Designing a minibinder against RNF181

RNF181 is an E3 ubiquitin-protein ligase, taken here from Apocrita, the group of wasps, bees and ants.

Target sequence: MSDYFTEMGWTPLGDGEAPNHLIQMARFLRDFGMWDLIGQDTELPPPASKNAVANLPEIKIESGEVKQCPVCLKEFETDSKAKSMPCNHVFHQECIVPWLEKTNSCPLCRYELPTDDEDYEMYRKEKKRAIEREKDLESLHNSMFT

The starting minibinder, 91 residues long: SEVEFMRVPERLMKKVLKRFWRTLNGLYSKEYLEENPIYVFLRKDGIVIVEMDGEEFIFDAREVPEKVKKLVRHLNQNADILGVRIIKLNQ

The site lay near the target's N-terminus. It included an aromatic stretch with Tyr4, Phe5 and Trp10, and a helical surface running from His21 through Met25, Phe28, Phe32 and Met34 to Leu37, bordered by acidic residues. The binder met it mainly with its first and third helices.

Every structure was computed and every verdict on binding came from a prediction of the interface, with nothing measured. Each variant was built on the best design so far, called the reference, and compared with it.

With glutamine in place of the binder's Ile81, predicted binding remained comparable. Isoleucine, in the third helix, had rested against the target's His21. Glutamine kept that contact and added a hydrogen bond, perhaps gaining only what it cost to take its amide out of water. The reference stayed.

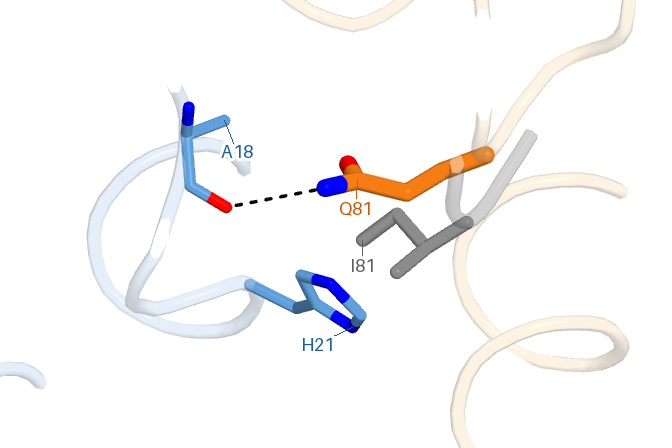
Glutamine in place of Ile81 near the target's Ala18 and His21, with the old side chain gray, the new one orange and target residues blue. Each close-up shows one of several predicted models, with close polar atoms joined by dashes; some don't hold up in repeat predictions, and the text doesn't count them.

Phenylalanine in place of Arg62 had no net effect on predicted binding and was not kept. Either side chain lay against the target's Tyr4 from a binder loop. Nearby backbone hydrogen bonds to Tyr4 disappeared while the binder's Leu42 reached the target's Trp10, possibly an even trade.

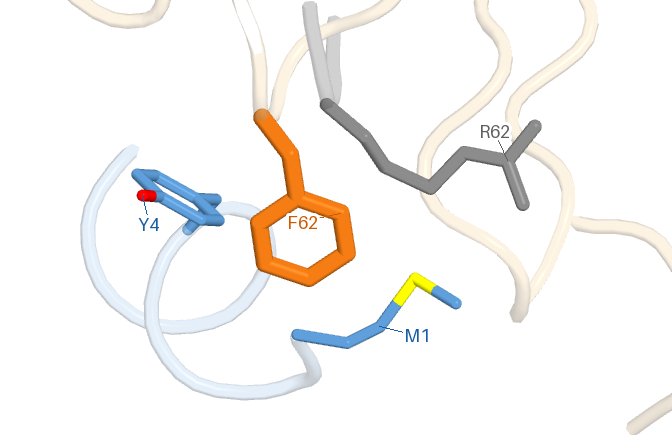
Phenylalanine in place of Arg62, with the target's Met1 and Tyr4.

Given isoleucine in place of Val16 and tryptophan in place of Arg43, the binder was expected to hold the target equally tightly. Position 16, in the first helix, still touched the target's Phe28, and position 43, on a strand, still only grazed its Phe5. Neither extra bulk found a new partner, and the reference stood.

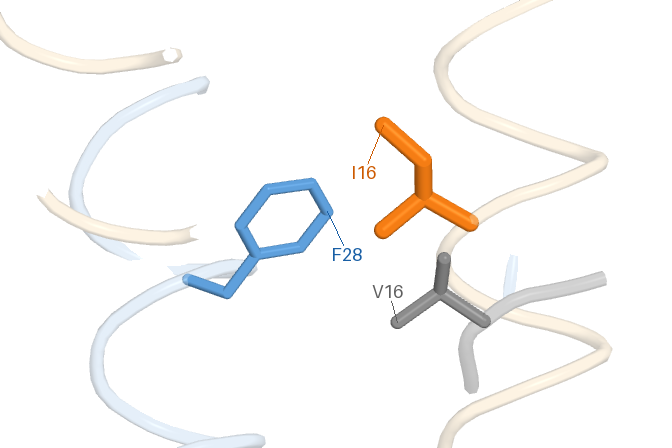
Isoleucine in place of Val16, beside the target's Phe28.

Swapping in leucine for Glu10 and histidine for Leu17 left a far weaker predicted binder, with no reliable bound structure. Both sat in the first helix, Glu10 against the target's Leu37 and Leu17 among its Met25, Leu29 and Leu37. A polar ring probably suited that oily patch poorly, though the two mutations were not separated.

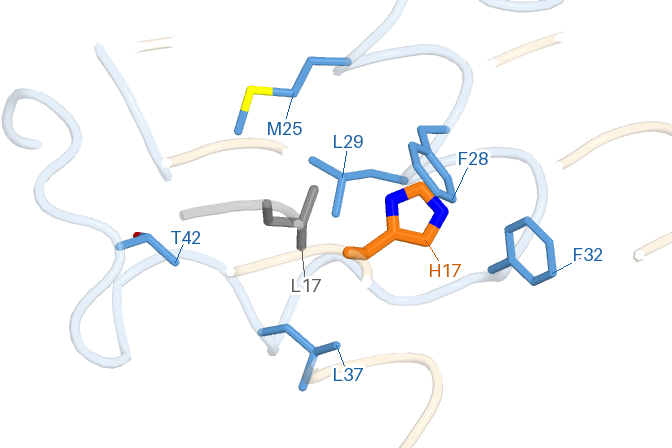
Histidine in place of Leu17, overlaid on the reference pose near the target's Met25, Leu29 and Leu37.

Threonine in place of Met13 reduced predicted binding, and the model could not place the binder with confidence. Methionine had reached from the first helix to the target's Phe28, Phe32, Met34 and Leu37. Short, polar threonine presumably could not cover that hydrophobic cluster.

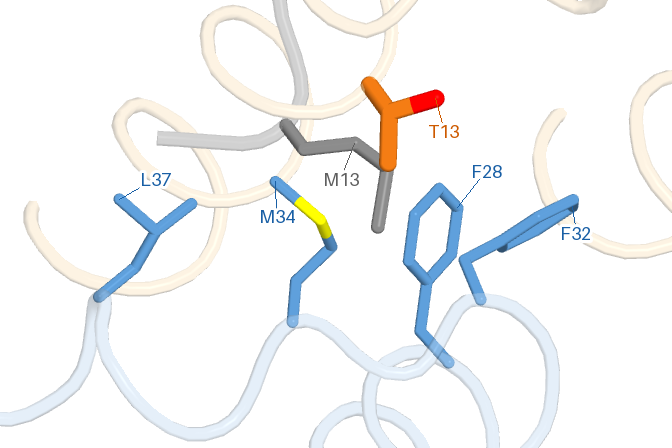
Threonine in place of Met13, with the target's Phe28, Phe32, Met34 and Leu37.

After arginine in place of Lys18 and proline in place of Val72, predicted binding deteriorated sharply and the pose became uncertain. Lys18 had only brushed the target's Asp41, Thr42 and Glu43, while Val72 had leaned on its Trp10. Arginine preserved the charge, so the likelier culprit was proline, which lacks the backbone hydrogen needed to continue the third helix.

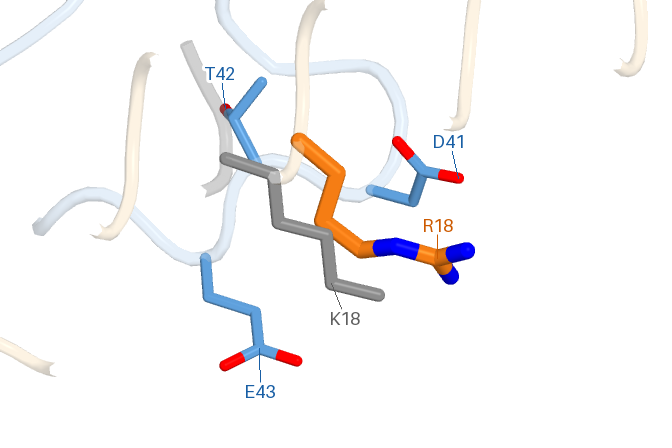
Arginine in place of Lys18, overlaid on the reference pose by the target's Asp41, Thr42 and Glu43.

The binder next received arginine in place of both Glu10 and Lys69, which enhanced predicted binding. Position 10 left the target's Leu37 for Met34 and formed a salt bridge with Asp36, a neighbor that glutamate would tend to repel. Position 69, in the third helix, kept the target's Trp10 and added Met8. Either could have helped, and the pair became the new reference.

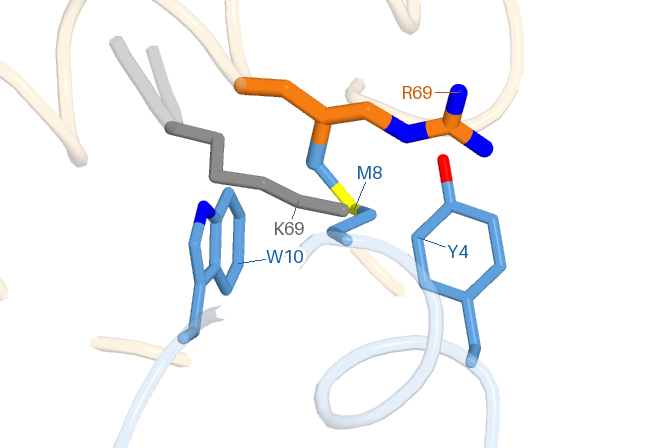
Arginine in place of Lys69, with the target's Tyr4, Met8 and Trp10.

With valine in place of Phe20 and histidine in place of Trp21, the target was predicted to be held far more weakly, in no dependable orientation. The binder's Phe20 had covered the target's His21 and Met25, and its Trp21 had met Leu22, Met25, Thr42 and Leu44. Shrinking both, and making one more polar, probably stripped too much hydrophobic surface from the first helix.

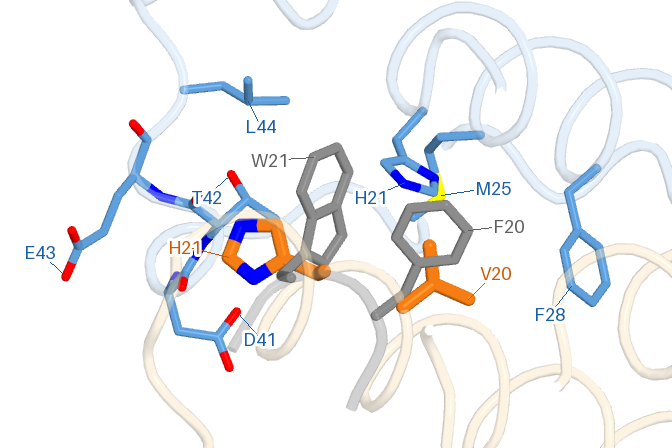
Valine in place of Phe20 and histidine in place of Trp21, overlaid on the reference pose near the target's His21, Met25 and Leu44.

Aspartate in place of Leu17, with serine in place of Arg69, gave a much weaker predicted binder and no trustworthy complex. Aspartate put a charge where leucine had nestled among the target's Met25, Leu29 and Leu37, and burying charge is costly. Serine was also likely too short to reach its Met8 and Trp10, so blame could be shared.

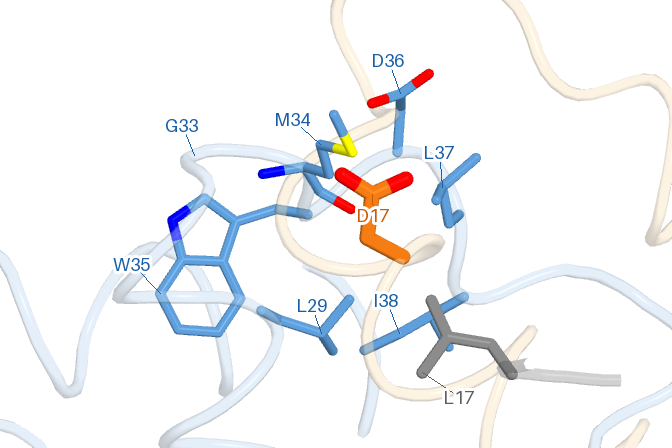
Aspartate in place of Leu17, overlaid on the reference pose near the target's Leu29, Met34 and Leu37.

Aspartate in place of Val8, together with histidine in place of Asn78, lowered predicted binding. Position 8 had no lasting contact before or after. Position 78, in the third helix, went from skimming the target's His21 and Gln24 to resting on Gln24. These contacts did not explain the decline.

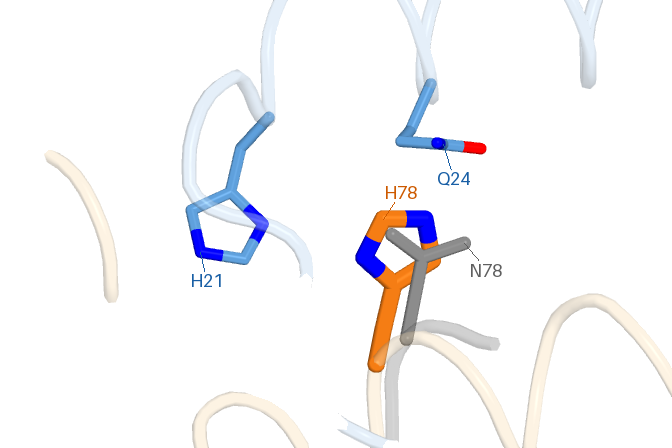
Histidine in place of Asn78, with the target's His21 and Gln24.

Predicted binding stayed comparable after isoleucine in place of Arg73 and glutamate in place of Asp80, so neither was kept. Both third-helix residues had been marginal, just reaching the target's Trp10 and His21 respectively. Isoleucine made no consistent contact, and glutamate came near the target's similarly charged Glu17 without evident net cost.

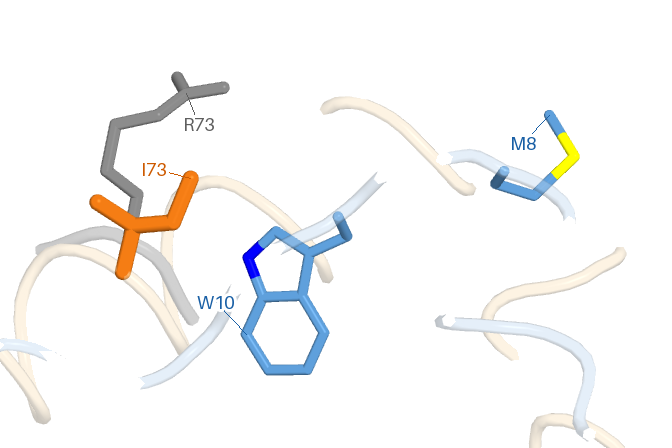
Isoleucine in place of Arg73, near the target's Met8 and Trp10.

Leucine in place of Pro9 and phenylalanine in place of His74 strengthened predicted binding. Proline had made no stable contact, whereas leucine met the target's Phe28, Phe32 and Met34, the latter two also gaining the binder's Met6 while losing its Met13. Histidine had touched the target's Arg27 and Phe28 and hydrogen-bonded to Asp31; phenylalanine lay across Gln24, Met25 and Phe28. Better hydrophobic coverage, and perhaps a more regular first helix, plausibly outweighed the lost bond. Both mutations entered the reference.

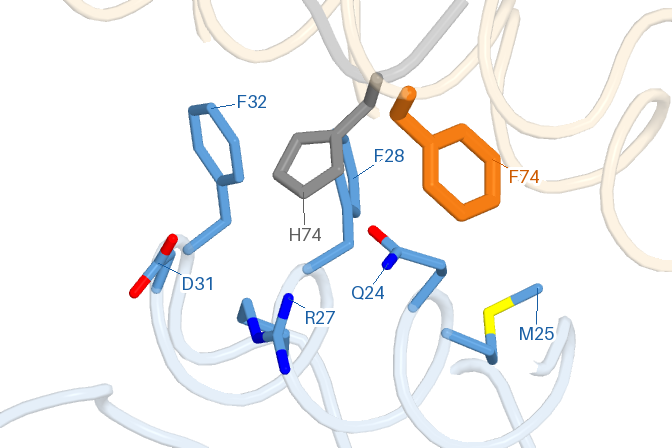
Phenylalanine in place of His74, with the target's Gln24, Met25, Phe28 and Asp31.

With methionine in place of Leu17 and histidine back in place of Phe74, the expected grip was weaker. Methionine kept the target's Met25 and Leu37 and added Leu29. Histidine regained its bond to Asp31 but gave up Gln24 and Met25, and the binder's Met6 and Leu9 lost contacts with the target's phenylalanines. This fitted a preference for phenylalanine at 74, though methionine might have contributed.

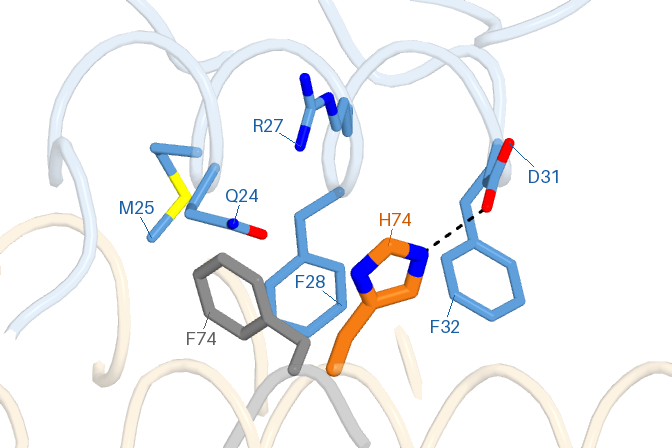
Histidine in place of Phe74, with the target's Gln24, Met25, Phe28 and Asp31.

Swapping in glutamine for Asn76 left a design predicted to bind just like the reference, which was retained. The longer third-helix side chain added the target's Pro12 to an existing contact with Leu13. The binder's Val68 and Arg69 meanwhile slipped off the target's Trp10, perhaps cancelling any gain.

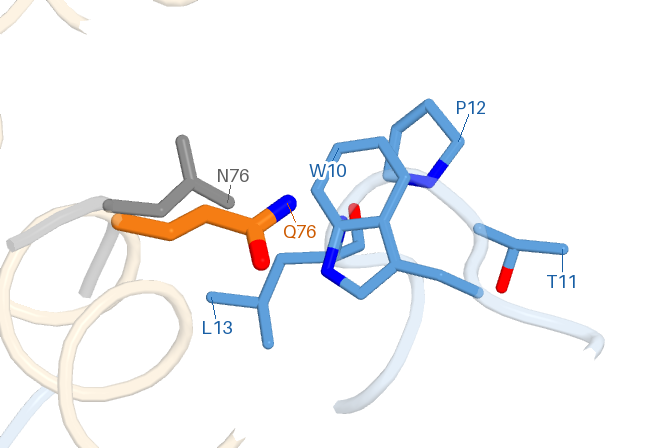
Glutamine in place of Asn76, beside the target's Trp10, Thr11, Pro12 and Leu13.

Phenylalanine in place of Trp21 improved predicted binding and was carried forward. The smaller ring kept the target's Met25, Thr42 and Leu44 and let go of Leu22. As the only mutation it earned the credit, but the contacts did not show why. A compact, wholly nonpolar ring may simply have fitted better.

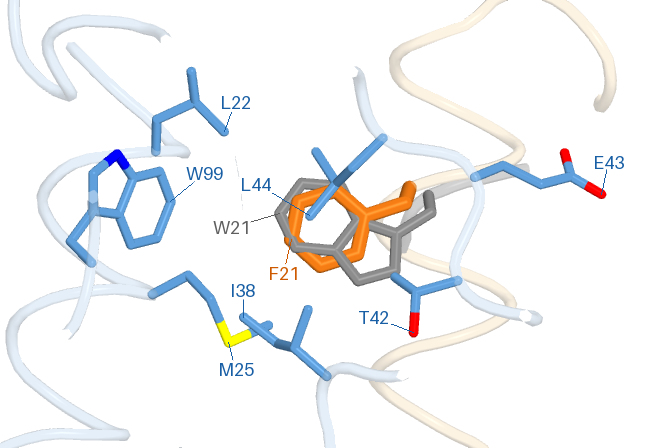
Phenylalanine in place of Trp21, among the target's Leu22, Met25, Thr42 and Leu44.

Predicted binding deteriorated with isoleucine in place of Leu9 and arginine in place of Phe20. Isoleucine kept the target's Phe28 and Phe32 but missed Met34. Arginine kept Met25, lost His21 and brought its positive charge near the target's Arg110, while the binder's Arg22 and Asn25 lost their bonds to Glu43. Repulsion and poorer packing were both plausible causes.

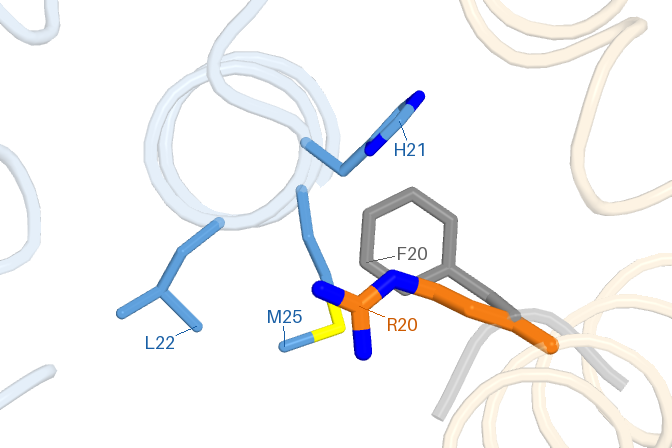
Arginine in place of Phe20, with the target's His21, Leu22 and Met25.

Glutamine in place of Asn76, now with phenylalanine in place of Ile86, had no net effect on predicted binding. Glutamine traded contact with the target's Pro12 and Leu13 for a hydrogen bond to the Thr11 backbone. Position 86, on a strand, stayed out of steady contact either way. Neither mutation was adopted.

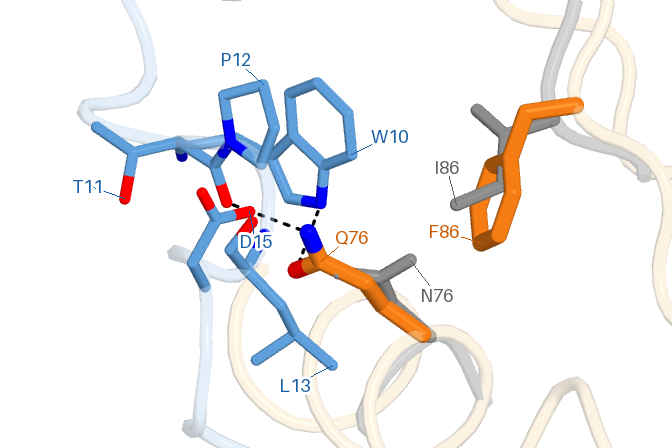
Glutamine in place of Asn76 and phenylalanine in place of Ile86, with the target's Thr11, Pro12 and Leu13.

The best design therefore carried Leu9, Arg10, Phe21, Arg69 and Phe74. It was predicted to bind far better than the start, with a confidently modelled interface.

Final sequence: SEVEFMRVLRRLMKKVLKRFFRTLNGLYSKEYLEENPIYVFLRKDGIVIVEMDGEEFIFDAREVPEKVRKLVRFLNQNADILGVRIIKLNQ

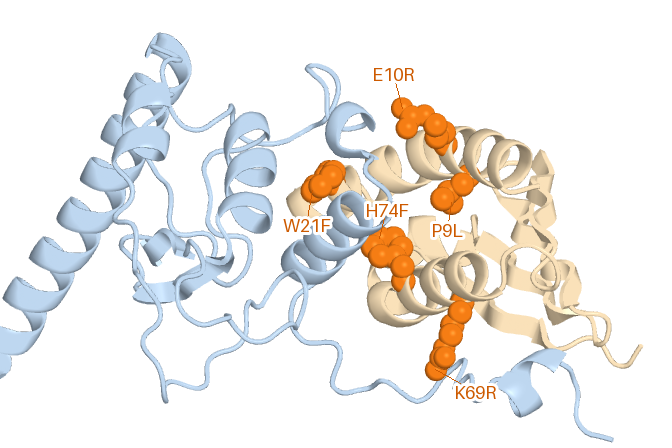
The final complex, with the target pale blue, the binder pale orange and side chains that differ from the start as orange spheres.

For this target, the predictions favored a continuous hydrophobic face on the binder's first helix: Met6, Leu9 and Met13 over the target's Phe28, Phe32 and Met34, Leu17 against its Met25 and Leu37, and phenylalanines at 20 and 21 around its Met25. From the third helix, they favored Phe74 over the same surface, with Arg69 and Val72 against the target's Trp10. Positive side chains suited the acidic rim, where the binder's Arg10, Arg22 and Lys70 paired with the target's Asp36, Glu43 and Asp31. Binder positions 62, 76 and 81 tolerated the alternatives tried.

The predictions argued against small, polar or charged residues at binder positions 13, 17, 20 and 21, against positive charge near the target's Arg110, and against proline within the third helix. Except at position 13, those warnings came from paired mutations and are less certain.